# Questions of fit between a minibinder and a HicA toxin

The target is a type II toxin-antitoxin system HicA family toxin from Macrococcus: MRKNFRQIRRILLKNGFIEMPKRGKGGHIMFFNPVTKRKLTLPSHSKDVGVGLEKEIWKQAGLDDQNL

The starting minibinder is: MSKLDRLFEELLEFLSEEDRKIVRNLMKNFKREFPDDKRAFELMESVLEAMIEFVRTGEMSKEDVVHYFKEGVKSVRMIIKKMRKKAEEESQ

Computed backbone of the complex, before any changes:
């Protein structure tokens, strides 16, 4: 049930977010949705995202119903 | 001068002349694809505002501006096409 960063990234891109470039070696990527003006920053690691963090990501992205 | 044009000129200030030619062509094609489309222009304004902020804060490097402008145009195009398709289905 837990998703990794690549899976979350793909869902965000499919739902209108654009990926902003990383700075340095911080391992975080910013996503911006020009329709909703929502912005969020995610770790770019391939490791699993915790269930709590995943729920917060969907809430900030406005996608709660799509990714139970 | 429109808000879209003002924001676009502001973004160009970060770019080399070579990159400006690329981005100008992309914007010209975008405007031709969505002539006088207020919604498309508003979405593009949102993209430009975000990019300018990110370059100024150092969150986006100048070398990446062309790439992410291309991605922004593609994203706006997809969103507008989806809106038009849904509107067509609802009208008849």
């Amino acid at each position: 049930m837990r998703k990794n960063f690549r899976q979350i990234r793909r869902i965000l891109l499919k739902n209108g977010f654009i990926e902003m470039p990383k700075r340095g070696k911080g391992g975080h990527i910013m996503f911006f949705n020009p329709v909703t003006k929502r912005k969020l920053t995610l770790p770019s690691h391939s490791k699993d995202v915790g269930v709590g963090l995943e729920k917060e990501i969907w809430k900030q992205a406005g996608l709660d119903d799509q990714n139970l | 001068m429109s808000k879209l044009d003002r924001l676009f000129e502001e973004l160009l200030e970060f770019l080399s002349e070579e990159d400006r030619k690329i981005v100008r062509n992309l914007m010209k094609n975008f405007k031709r694809e969505f002539p006088d489309d207020k919604r498309a222009f508003e979405l593009m304004e949102s993209v430009l505002e975000a990019m300018i902020e990110f370059v100024r804060t150092g969150e986006m490097s100048k070398e990446d501006v062309v790439h992410y402008f291309k991605e922004g145009v593609k994203s706006v195009r997809m969103i507008i096409k989806k809106m038009r398709k849904k509107a067509e289905e609802e009208s008849q």

All structures and changes in binding described here are predictions from a computational model, not measurements.

## The binder's helix 3 and the target's Pro34 loop

What happens when the starting binder takes S46Q and K82Q?

Predicted affinity falls, so the starting design remains the running best. The binder's Ser46, in helix 3, rests against target Pro34, while its Lys82, in helix 4, grazes target Lys14. The mutant cannot be placed reliably on the target, so there are no new contacts to explain the loss.

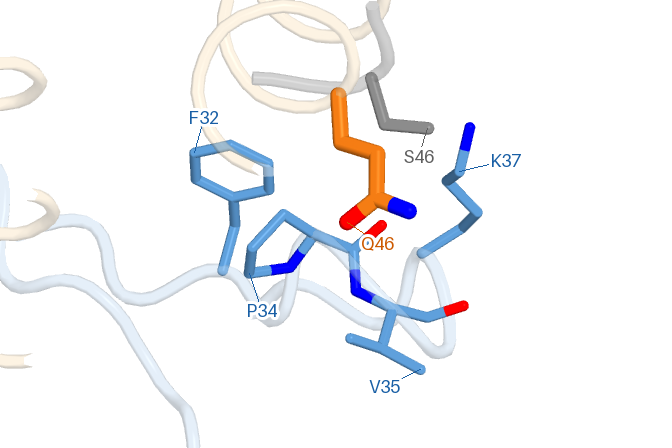
S46Q is shown with the old side chain in gray, the new one in orange, and target Phe32, Pro34, Val35 and Lys37 in blue. Dashes in these pictures mark polar contacts in a single prediction; some don't hold up in repeat predictions, and the text doesn't count them.

How does the binder fare with V47W and E59R?

This pair is predicted to be damaging and is dropped. Binder Val47, in helix 3, lies against target Pro34, and Glu59, in the following loop, against target Met30. Tryptophan may be too bulky here, but the mutant's position is uncertain, and the charge reversal could also be responsible.

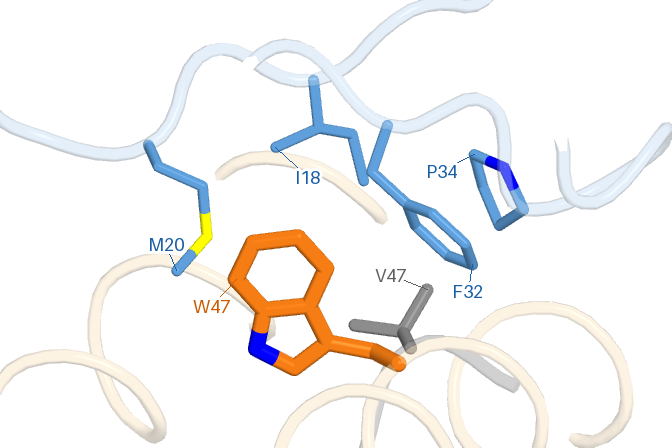
V47W is shown with target Ile18, Met20, Phe32 and Pro34.

What do L43I and S46N, both in helix 3, do?

They bring a predicted gain, and this mutant becomes the running best. Ile43 covers target Pro34 and Val35, as leucine does. Asn46 keeps serine's contact with Pro34, adds a hydrogen bond to its backbone and reaches target Lys37. Binder Ile79 also settles against Pro34. The short amide plausibly suits the distance to this backbone, though neither substitution is tested alone.

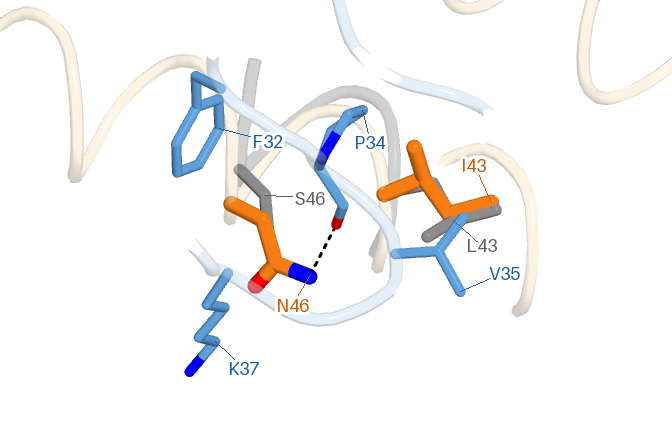
S46N and L43I appear beside target Phe32, Pro34, Val35 and Lys37.

With those in place, what comes of I43Q and M83V?

The result is a large predicted loss, and neither is kept. Where Ile43 sits against target Pro34 and Val35, Gln43 only brushes Pro34. In the binder's helix 4, the shorter Val83 gives up methionine's contact with Val35, and Ile79 leaves Pro34. This nonpolar stretch of the target probably needs hydrophobic side chains long enough to cover it.

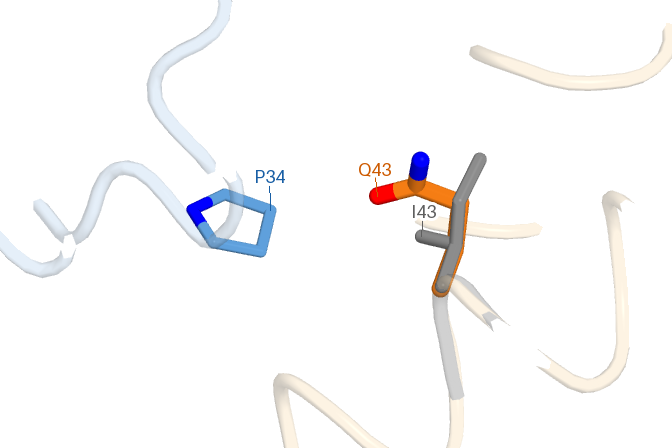
I43Q is shown near target Pro34, with the old binder laid onto the new pose.

## The target's strands and their flanking loops

What is the effect of E59D and M60I in the binder's loop?

They are predicted to be tolerated, leaving the running best unchanged. Glu59 touches target Lys22 and forms a salt bridge with target Lys39, whereas Asp59 pairs with Lys22 and touches target Met30. Ile60 loses methionine's faint contact with target Met20, and binder Glu49 loses its bridge to target Lys37. These charge pairs seem able to rearrange at little cost.

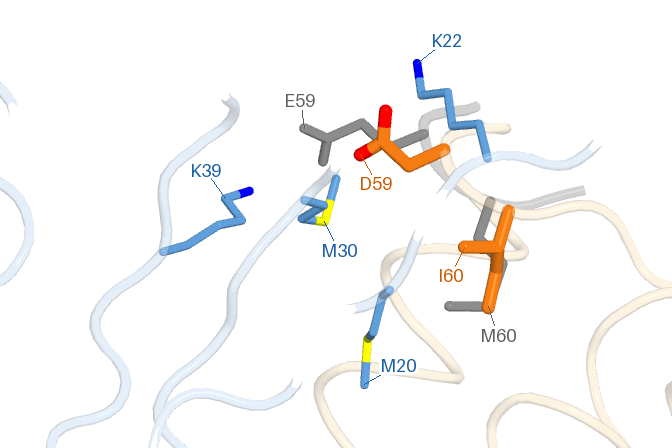
E59D and M60I are drawn with target Met20, Lys22, Met30 and Lys39.

How do N46D and A50F affect the design?

Predicted affinity falls sharply, and the mutant is set aside with no dependable bound structure. In the running best, Asn46 hydrogen-bonds to the backbone of target Pro34, and Ala50, in helix 3, meets target Phe32. Charged aspartate cannot donate that bond, and phenylalanine may crowd Phe32. Either could account for the result.

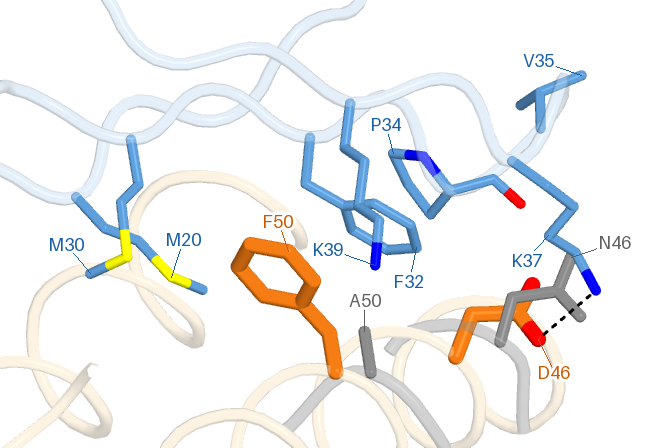
N46D and A50F are shown with target residues including Met30, Phe32, Pro34 and Lys37.

What about F54W in helix 3 with E63Q in helix 4?

Predicted affinity holds about level, so neither is adopted. Both rings at binder position 54 lie against target Met20 and Met30, with tryptophan trading target Lys39 for Phe32. The flexible methionines apparently accommodate either ring. Gln63, like Glu63, only skims target Arg23.

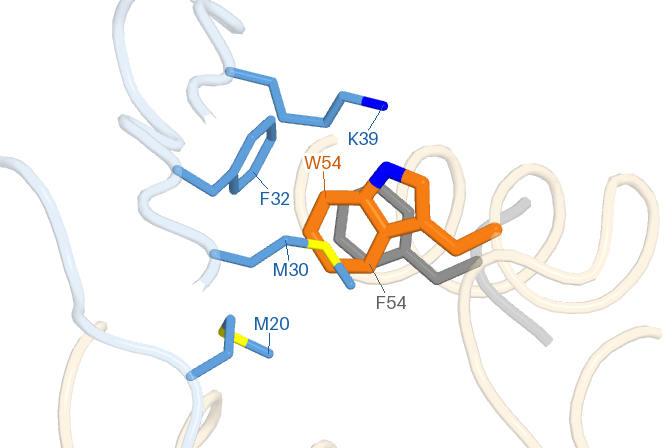
F54W appears with target Met20, Met30, Phe32 and Lys39.

What follows from combining N46W and D64T?

The combination is predicted to be very damaging and is discarded. It removes the amide that bonds to the backbone of target Pro34, along with the helix 4 carboxylate that forms a salt bridge with target Arg23. Tryptophan may also be too large for the site, but the modelled complex is too uncertain to show this.

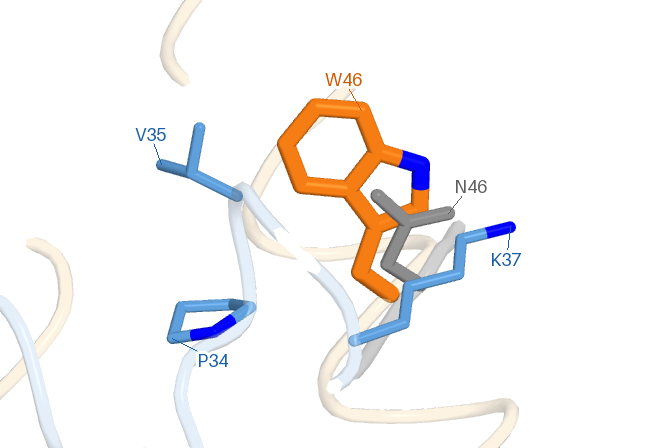
N46W is drawn beside target Pro34, Val35 and Lys37.

How does a mutant carrying I43W and E59P compare?

It shows a predicted loss, and the running best stands. Trp43 keeps isoleucine's contact with target Val35 but lets go of Pro34. Pro59 lacks glutamate's salt bridge to target Lys39 and scarcely reaches target Lys22, although binder Ile79 gains contact with Val35. Poorer cover of Pro34 and a stiffened binder loop are both possible causes.

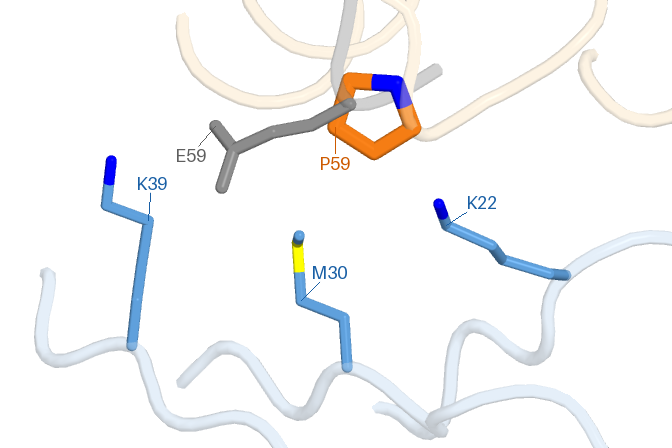
E59P is shown with target Lys22, Met30 and Lys39.

Where do E59M and D64E leave the binder?

They are predicted to be tolerated, but are not carried forward. Met59 exchanges glutamate's contacts with target Lys22 and Lys39 for target Met30. Glu64 lies against target Pro21, where aspartate pairs with target Arg23, and binder Ile79 picks up target Val35. New nonpolar contact may offset the lost salt bridges.

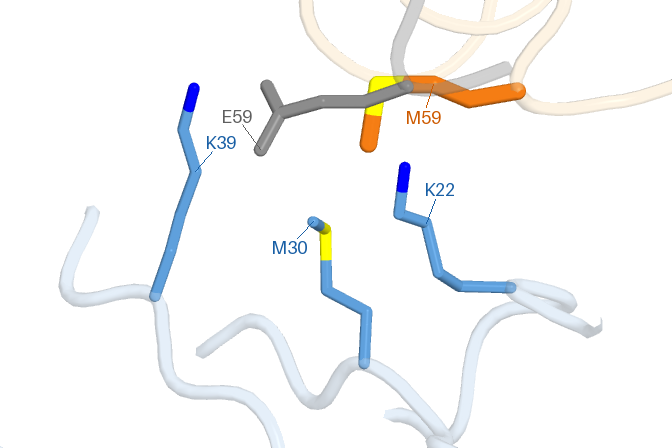
E59M appears with target Lys22, Met30 and Lys39.

What happens with the arginines of N46R and K82R?

Predicted affinity falls, and both are left behind. Arg46 keeps asparagine's contacts and adds a hydrogen bond to the backbone of target Val35. Arg82 bonds to the backbone of target Leu13 and Lys14, where lysine makes only glancing contact with Lys14. However, Arg46 puts positive charge beside target Lys37, which loses its salt bridge to binder Glu49. That electrostatic cost may outweigh the added hydrogen bonds.

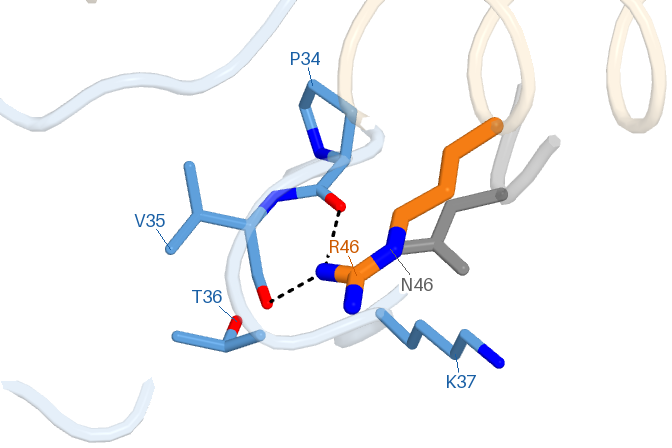
N46R is shown with target Pro34, Val35, Thr36 and Lys37.

And with the lysines of I43K and E49K, in helix 3?

The predicted loss is large, and the running best stays. The mutant has no trustworthy placement, so only the old contacts offer clues. Lys43 replaces a hydrophobic partner of target Pro34 and Val35, while Lys49 could turn a salt bridge with target Lys37 into repulsion.

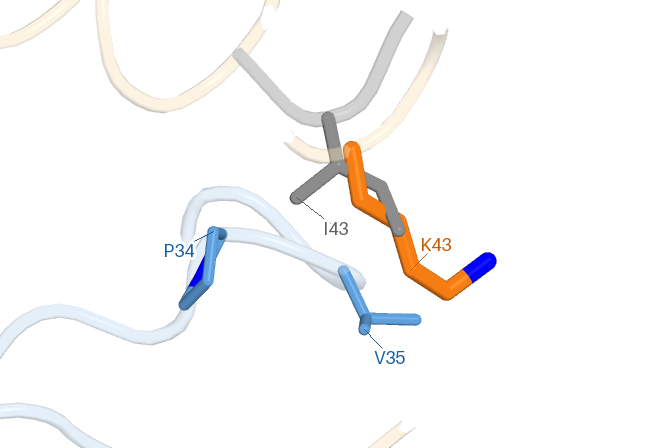
I43K is drawn with target Pro34 and Val35.

## The target's surface around Ile18, Met20 and Phe32

What do A50I in helix 3 and E71R in helix 4 change?

They are predicted to be advantageous, and both join the running best. Ile50 meets target Phe32, as alanine does, but offers the ring more hydrophobic surface. Arg71 lightly touches target Glu19, whereas Glu71 has no steady partner. Fuller packing and a more complementary charge could each contribute.

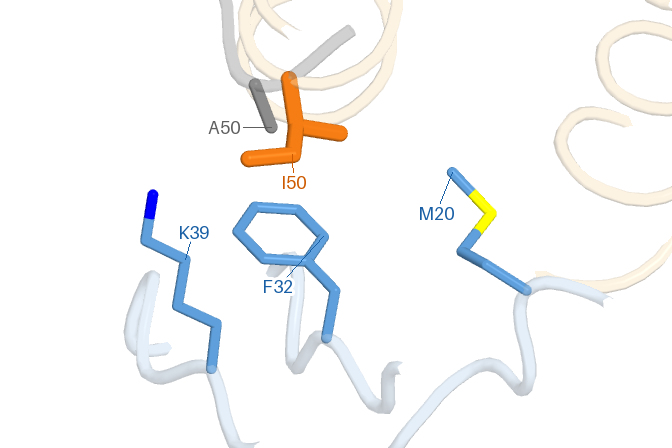
A50I is shown with target Met20, Phe32 and Lys39.

How does this design respond to E59Y and S61R in its loop?

Predicted affinity is essentially unchanged, and neither is retained. In the current running best, Glu59 and Ser61 only graze target Arg23. Tyr59 lies along target Pro21, Lys22 and Arg23 and hydrogen-bonds to the Pro21 backbone, while Arg61 makes no lasting contact. Binder Glu53 loses its salt bridge with target Lys39, perhaps cancelling any benefit.

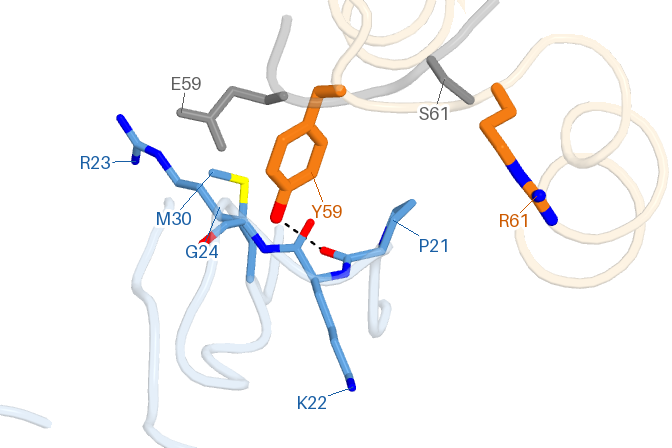
E59Y and S61R appear with target Pro21, Lys22, Arg23, Gly24 and Met30.

What results from M60G in the loop and S75Q in helix 4?

Predicted affinity rises greatly, making this mutant the running best. Ser75 touches only target Ile18, while the longer Gln75 also meets target Phe17 and hydrogen-bonds to the backbone of target Leu13 and Phe17. Gly60 keeps methionine's faint contact with target Arg23 but not with Met20. Binder Val47, Ile50 and Phe54 gain contacts with target Ile18, Met30 and Pro21, respectively. Glutamine may anchor helix 4 while glycine lets the loop relax, but their effects cannot be separated.

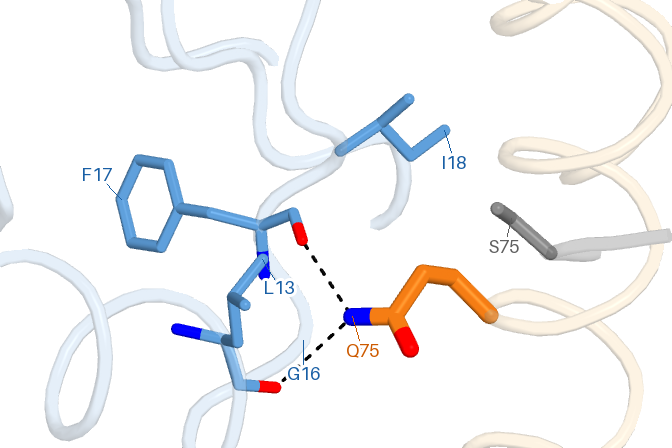
S75Q is shown with target Leu13, Gly16, Phe17 and Ile18.

What does I50A do alongside Y68W in helix 4?

The pair gives a large predicted loss and is not kept. Ile50 spans target Met20, Met30 and Phe32, whereas alanine reaches only Phe32. Trp68 preserves tyrosine's contact with Met20 and its hydrogen bond to the backbone of target Pro21, but no longer packs against that proline. Binder Glu59 also loses its hold on target Lys22 and Arg23. Binder Asn46 gains contact with Phe32, and binder Arg71 pairs with target Glu19 while nearing the like charge of target Arg9. Thinner central packing is a likely cause, with either substitution contributing.

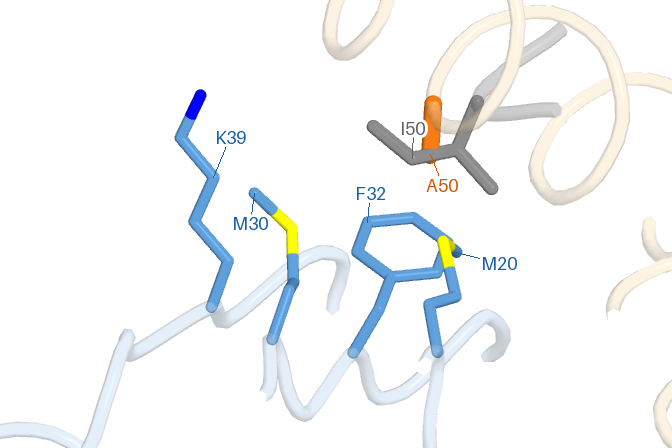
I50A is drawn with target Met20, Met30, Phe32 and Lys39.

## The whole interface

Which design is best overall?

It carries L43I, S46N, A50I, M60G, E71R and S75Q, with a confidently modelled interface and a large predicted gain over the start.

Its sequence is: MSKLDRLFEELLEFLSEEDRKIVRNLMKNFKREFPDDKRAFEIMENVLEIMIEFVRTGEGSKEDVVHYFKRGVKQVRMIIKKMRKKAEEESQ

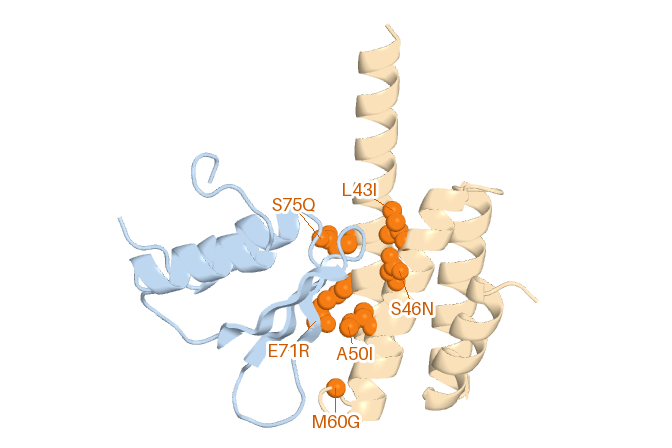
The final complex is shown with the target in pale blue, the binder in pale orange and the side chains that differ from the start as orange spheres.

What does this target want from a binder?

Because the substitutions come in pairs, preferences at single positions are inferences. The predictions favor a hydrophobic center over target Met20, Pro21, Met30 and Phe32, supplied by a medium-sized aliphatic residue at binder position 50, an aromatic ring at 54 and tyrosine at 68. They also favor nonpolar cover for the target's Pro34 and Val35 from binder Ile43, Val47, Ile79 and Met83.

Around this center, they favor neutral amides that reach the target's backbone: binder Asn46 for Pro34, and binder Gln75 for Leu13 and Phe17. The binder's loop is more permissive, accepting aspartate, methionine or tyrosine at 59, and glycine at 60 accompanies a large predicted gain.

The predictions weigh against polar or very bulky residues at binder position 43, acidic or longer replacements for Asn46, large rings at 47 or 50, a return to alanine at 50, arginine or proline at 59, and positive charge facing the target's Lys37.